# An antibody Fv against a DUF4288 protein

The surface we are looking at is mostly helical, with exposed strand along one side, and it mixes charged, polar and hydrophobic side chains. It belongs to a DUF4288 domain-containing protein from Bacillaceae, of which our sequence may be a single domain.

The target: MYNWLSIKVVANQRQDDQAAQDTYEFFHDILTEDHLVSDLSVEVSHEYYVVHYRQNGEEDSKKFPVELIEALLTSIENEPKYNHQ

The starting antibody Fv: VH: QVQLVQSGAEVKKPGASVKVSCKASGYTSTKYYINWVRQAPGQGLEWMGLIEPKNNIKNYAQKLQGRVTMTTDTSTSTAYMELRSLRSDDTAVYYCARLEKGNNKDYWGQGTLVTVSS VL: DIQMTQSPSSLSASVGDRVTITCKASQNVGNSLGWYQQKPGKAPKRLIYSASSLDSGVPSRFSGSGSGTEFTLTISNLQPEDFATYYCQQHYGFRVTFGQGTKLEIK

Every structure and every change in binding here comes from computation, not experiment. Numbering runs sequentially along each chain, without an antibody scheme. Each candidate is built on and compared with the best design so far, which we call the template.

## Light CDR-L3 and the helix around target E70

We begin with heavy E100D/light Y92L, and this variant's engagement with the target likely remains steady. The tyrosine lies against target E70 and L73 and hydrogen-bonds to T74, whereas leucine only grazes target Q13, L73 and E77. Heavy 100 just brushes target Q15 either way. The tyrosine's contacts seem dispensable here, but with nothing gained, we keep the template.

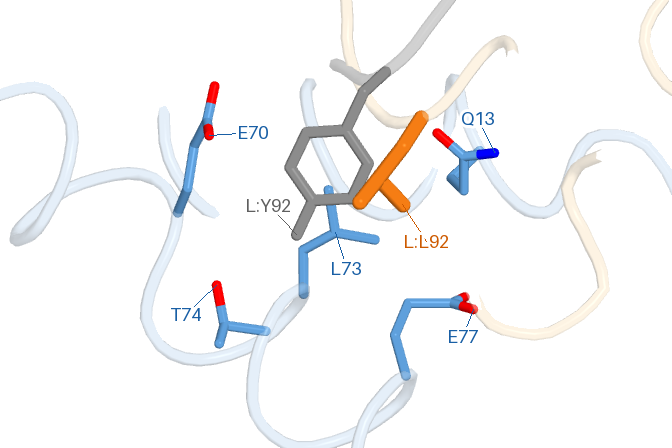
Light Y92L near target Q13, E70, L73, T74 and E77, with the old side chain gray, the new one orange and target residues blue. The close-ups each come from a single predicted structure, whose polar contacts are dashed; the text follows the consensus of the predictions, so the two can differ.

Applied to this binder, light R95M is predicted to be neutral. Methionine keeps the arginine's packing on target V44 but gives up its salt bridge to target E70. That bridge may be worth little, as often happens when charges can pair with water instead. The arginine stays.

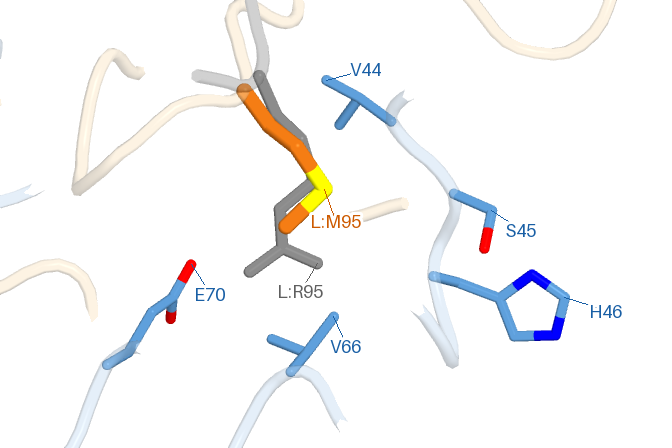
Light R95M beside target V44, S45, H46, V66 and E70.

## The heavy loops and the centre of the site

Heavy N55S/E100H on the target: a probable wash. The asparagine hydrogen-bonds to target Y24 and E25 and rests on H28, while the shorter serine makes only glancing contacts. Meanwhile, the histidine settles against target Q15, light R95 gains a hydrogen bond to the target S45 backbone, and light F94 slips off target K8. Gains and losses may cancel, and neither mutation is kept.

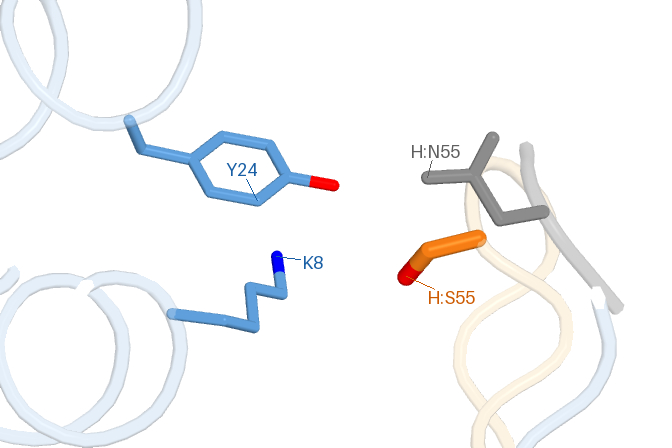
Heavy N55S with target K8 and Y24, the old binder laid onto the new pose.

Heavy N104V/light Y92P makes predicted binding much weaker. Heavy N104 has no lasting target contact, while light Y92 sits on the helix carrying target L73 and T74. The variant cannot be placed reliably, so we have no new contacts to read. Proline may distort CDR-L3, though the valine could also contribute.

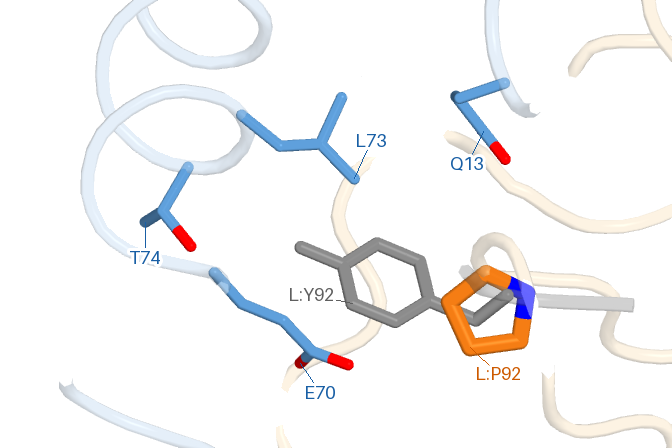
Light Y92P with target Q13, E70, L73 and T74.

The heavy E52N/light G93S variant's engagement likely fades. In the template, heavy E52 forms a salt bridge with target K8 and hydrogen-bonds to Y24, despite the like charge of target E25 nearby. Light G93 bonds through its backbone to target N12 and Q13. The variant's pose is uncertain, and either the lost charge or crowding at the glycine could be responsible.

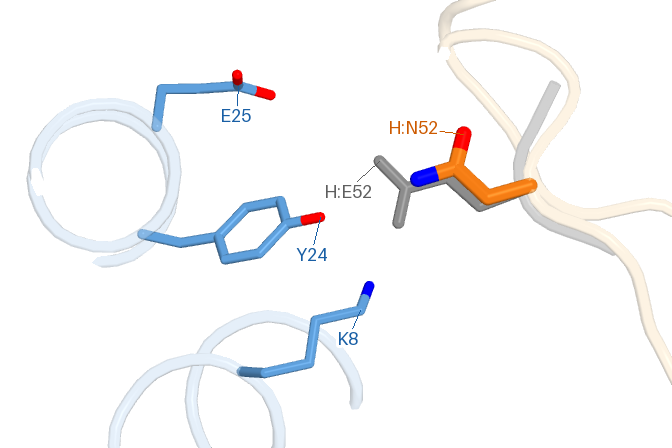
Heavy E52N near target K8, Y24 and E25, the variant laid onto the earlier design's pose.

Light F94R is predicted to be highly detrimental to binding. The phenylalanine nestles among target K8, V9, N12, V42, V44 and Y49, and with arginine no convincing complex emerges. This mutation comes alone, so we can assign the loss to it. Presumably a largely hydrophobic patch, edged by a lysine, suits a ring far better than a positive charge.

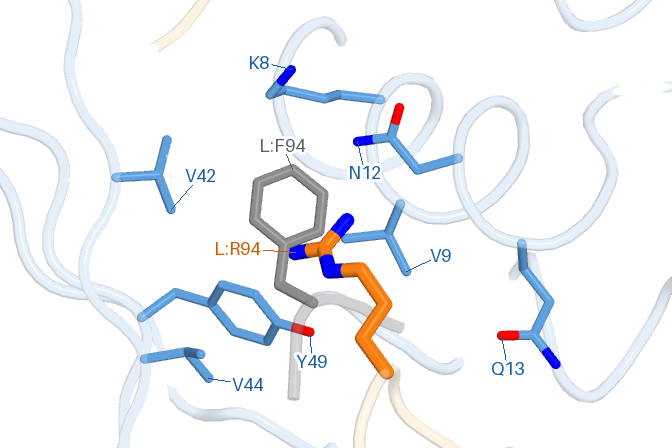
Light F94R among target K8, V9, N12, Q13, V42, V44 and Y49.

For heavy K54R/N104D, the forecast is a draw. Arginine makes the same salt bridge to target E25 as lysine, and heavy 104 has no persistent contact before or after. We are still on the starting design.

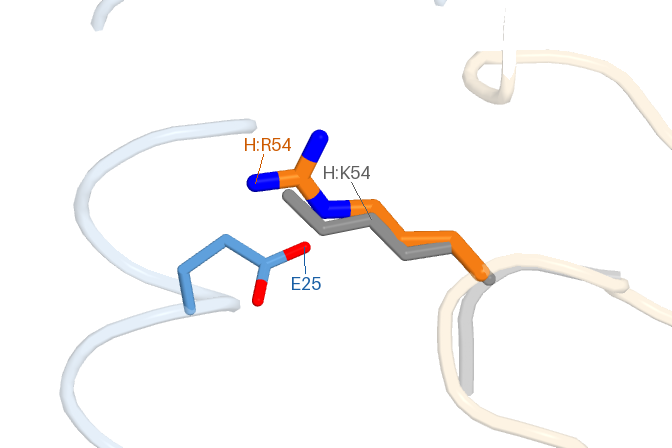
Heavy K54R beside target E25.

Heavy Y33R/light Y92H makes modelled binding far weaker. Heavy Y33 hydrogen-bonds to target K8 and leans on N12, and light Y92 covers target L73. The variant has no dependable pose. Arginine might be repelled by the target's lysine, and histidine might be too polar for its leucine, but we cannot separate the two.

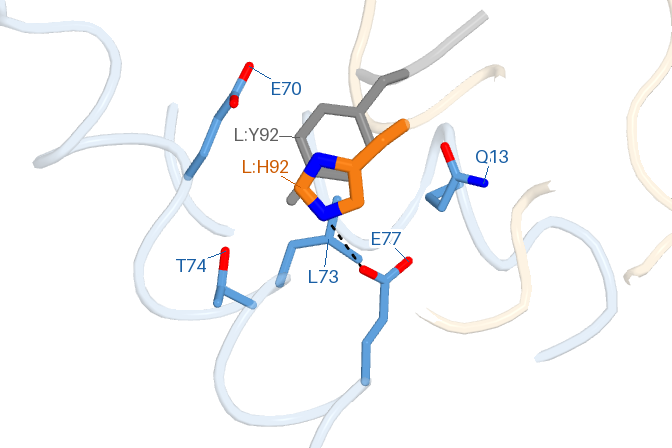
Light Y92H with target Q13, E70, L73, T74 and E77.

## Heavy CDR-H2 around target K8

With heavy E52D/K54N, engagement likely weakens. The original residues form salt bridges with target K8 and E25 respectively, and the variant's placement is unresolved. Aspartate keeps the charge but may fall short of the lysine, while asparagine cannot form a salt bridge at all. Either could matter.

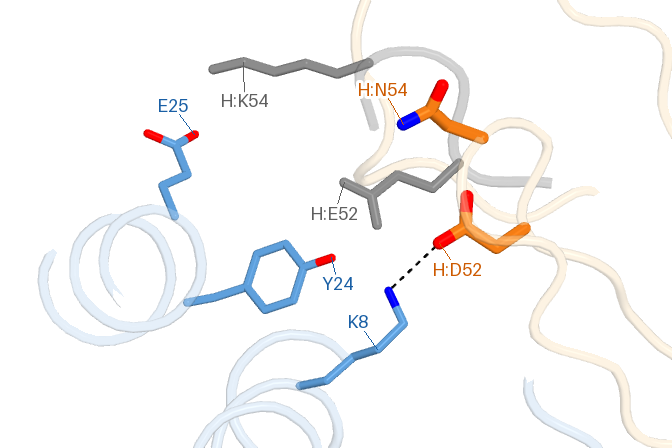
Heavy E52D/K54N with target K8, Y24 and E25.

Applied to this binder, heavy N55D is predicted to be beneficial. Aspartate keeps the hydrogen bond to target Y24, leaves E25 and H28, and instead packs on W4 and forms a salt bridge with K8. Heavy K54 now rests on target Y24, while heavy Y33 and light F94 lose their contacts with target K8. Since the side chain hardly changes size and serine brought no gain in its pairing, the added charge is the likely reason. This becomes the template.

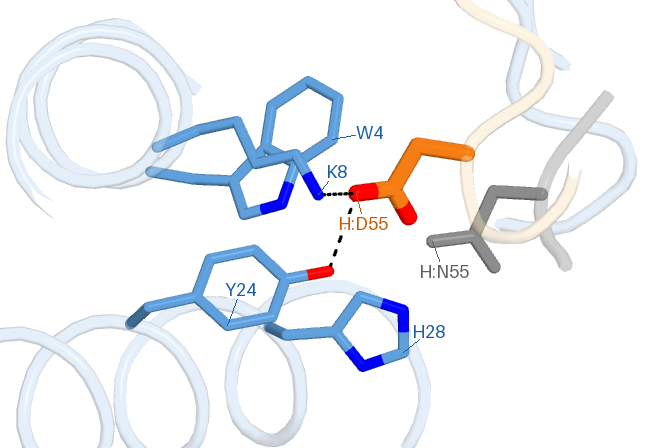
Heavy N55D with target W4, K8, Y24 and H28, the old binder laid onto the new pose.

Heavy N56W/light Y92L on the target: probable impairment. Like the asparagine, tryptophan packs on target S41 and pairs its backbone with V42. Leucine keeps target L73 and adds E77, but loses the hydrogen bond to T74. The earlier tolerance of leucine casts suspicion on the bulky tryptophan, though the template has changed and the contacts do not settle it. We keep neither.

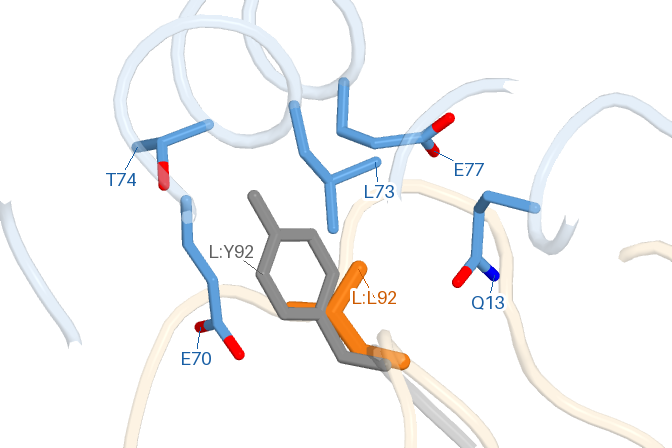
Light Y92L with target Q13, E70, L73, T74 and E77.

## The loops facing target N12, Q13 and E77

Light G30F/S32N makes predicted binding stronger. In CDR-L1, the glycine has no steady contact, whereas phenylalanine lies against target E77 and N78. Asparagine preserves the serine's hydrogen bond to target Q13 and adds one to E77. The pair plausibly works by covering more of the helix, and both mutations enter the template.

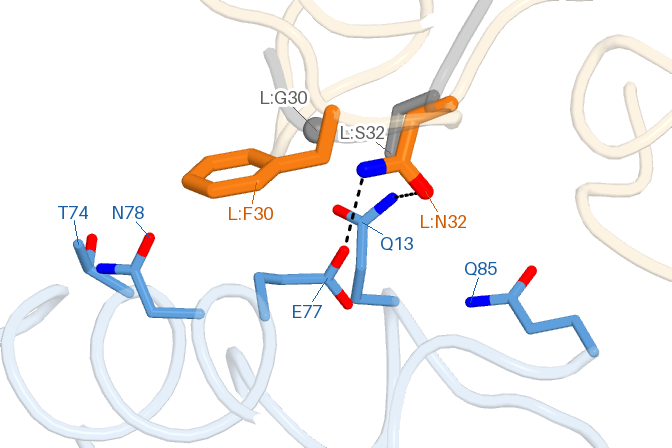
Light G30F/S32N with target Q13, T74, E77, N78 and Q85.

The heavy Y33P/light Y92F variant's engagement likely intensifies. Proline keeps the packing on target N12, and phenylalanine keeps that on target L73, but the tyrosines' hydrogen bonds to target N12 and T74 disappear. So does the bond from heavy K101 to target Q13. In exchange, heavy Y32 meets target Q15, and heavy E52 and light F94 pack on target K8. A snugger fit may outweigh the lost bonds, though neither mutation can claim the credit alone. Both carry forward.

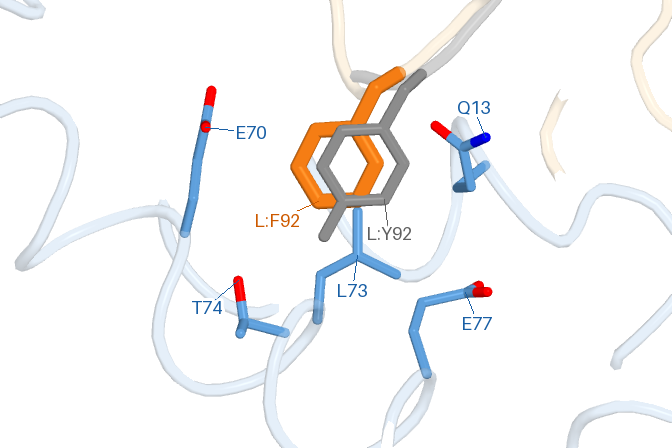
Light Y92F with target Q13, E70, L73, T74 and E77.

## The heavy chain's edges

Heavy N56H/N104E is expected to be neutral for binding. Histidine preserves the contacts with target S41 and the V42 backbone, and heavy 104 loses a faint touch on target Q15. Heavy K54 reaches target H28 and heavy K101 regains its bond to target Q13, but light G93 loses its bond to target N12. The template stands.

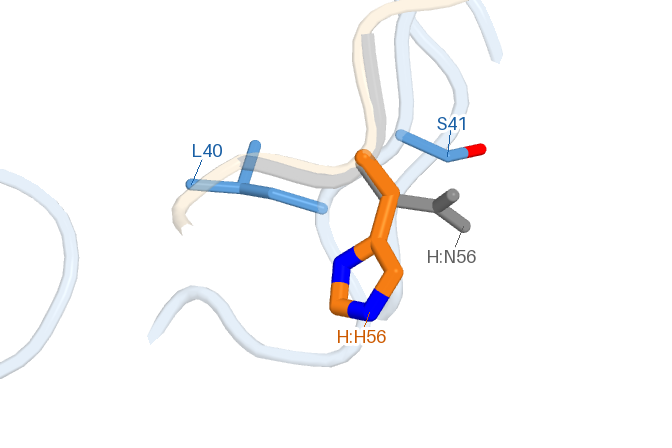
Heavy N56H beside target L40 and S41.

Heavy K54R/E100T: probably little change. Arginine keeps the lysine's packing on target Y24 and restores the salt bridge to target E25, which this template lacks. Heavy 100 still only skims target Q15. Heavy D55 gains a hydrogen bond to target H28, and heavy K101 to target Q13 and Q15, while light G93 again lets go of target N12. Extra polar contacts need not mean a better prediction, and we keep neither mutation.

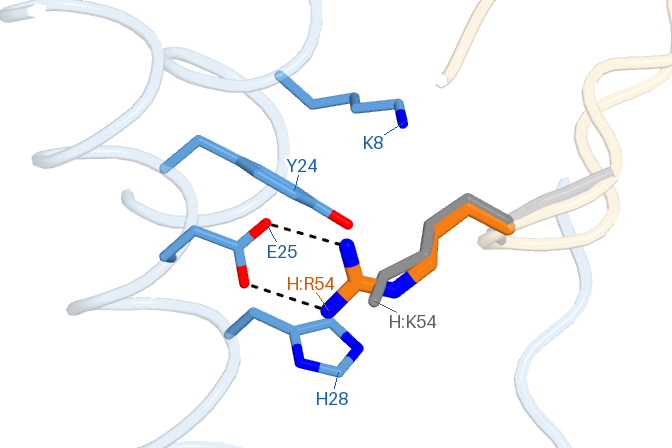
Heavy K54R with target K8, Y24, E25 and H28.

## What the target wants

The best design carries heavy Y33P/N55D and light G30F/S32N/Y92F. It is predicted to bind far better than the start, with a confidently modelled interface.

Its sequence: VH: QVQLVQSGAEVKKPGASVKVSCKASGYTSTKYPINWVRQAPGQGLEWMGLIEPKDNIKNYAQKLQGRVTMTTDTSTSTAYMELRSLRSDDTAVYYCARLEKGNNKDYWGQGTLVTVSS VL: DIQMTQSPSSLSASVGDRVTITCKASQNVFNNLGWYQQKPGKAPKRLIYSASSLDSGVPSRFSGSGSGTEFTLTISNLQPEDFATYYCQQHFGFRVTFGQGTKLEIK

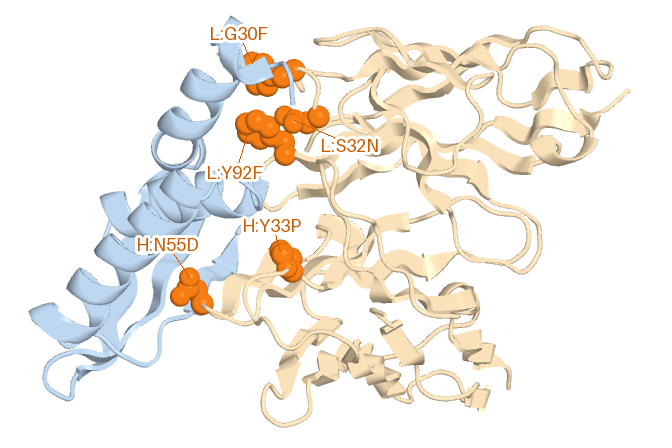
The final complex, target pale blue and binder pale orange, with side chains that differ from the start as orange spheres.

The predictions favor an aromatic anchor at light 94, against target V9 and Y49, and acidic residues around target K8, with glutamate at heavy 52 and aspartate at heavy 55. Backbone hydrogen bonds complete the core, from heavy 56 and 58 to the target strand and from light G93 to target N12 and Q13.

Along the target helix from L73 to N78, they favor phenylalanines at light 30 and 92, with asparagine at light 32 reaching target Q13. Proline suits heavy 33, at least alongside light F92. Heavy 100 and 104 appear to offer little, heavy 54 accepts lysine or arginine, and light 95 can do without its charge.

The clearest thing to avoid is arginine at light 94. With less certainty, because they come in pairs, the predictions also discourage shortening or neutralizing heavy E52, replacing light G93, and placing arginine at heavy 33, tryptophan at heavy 56, or proline or histidine at light 92.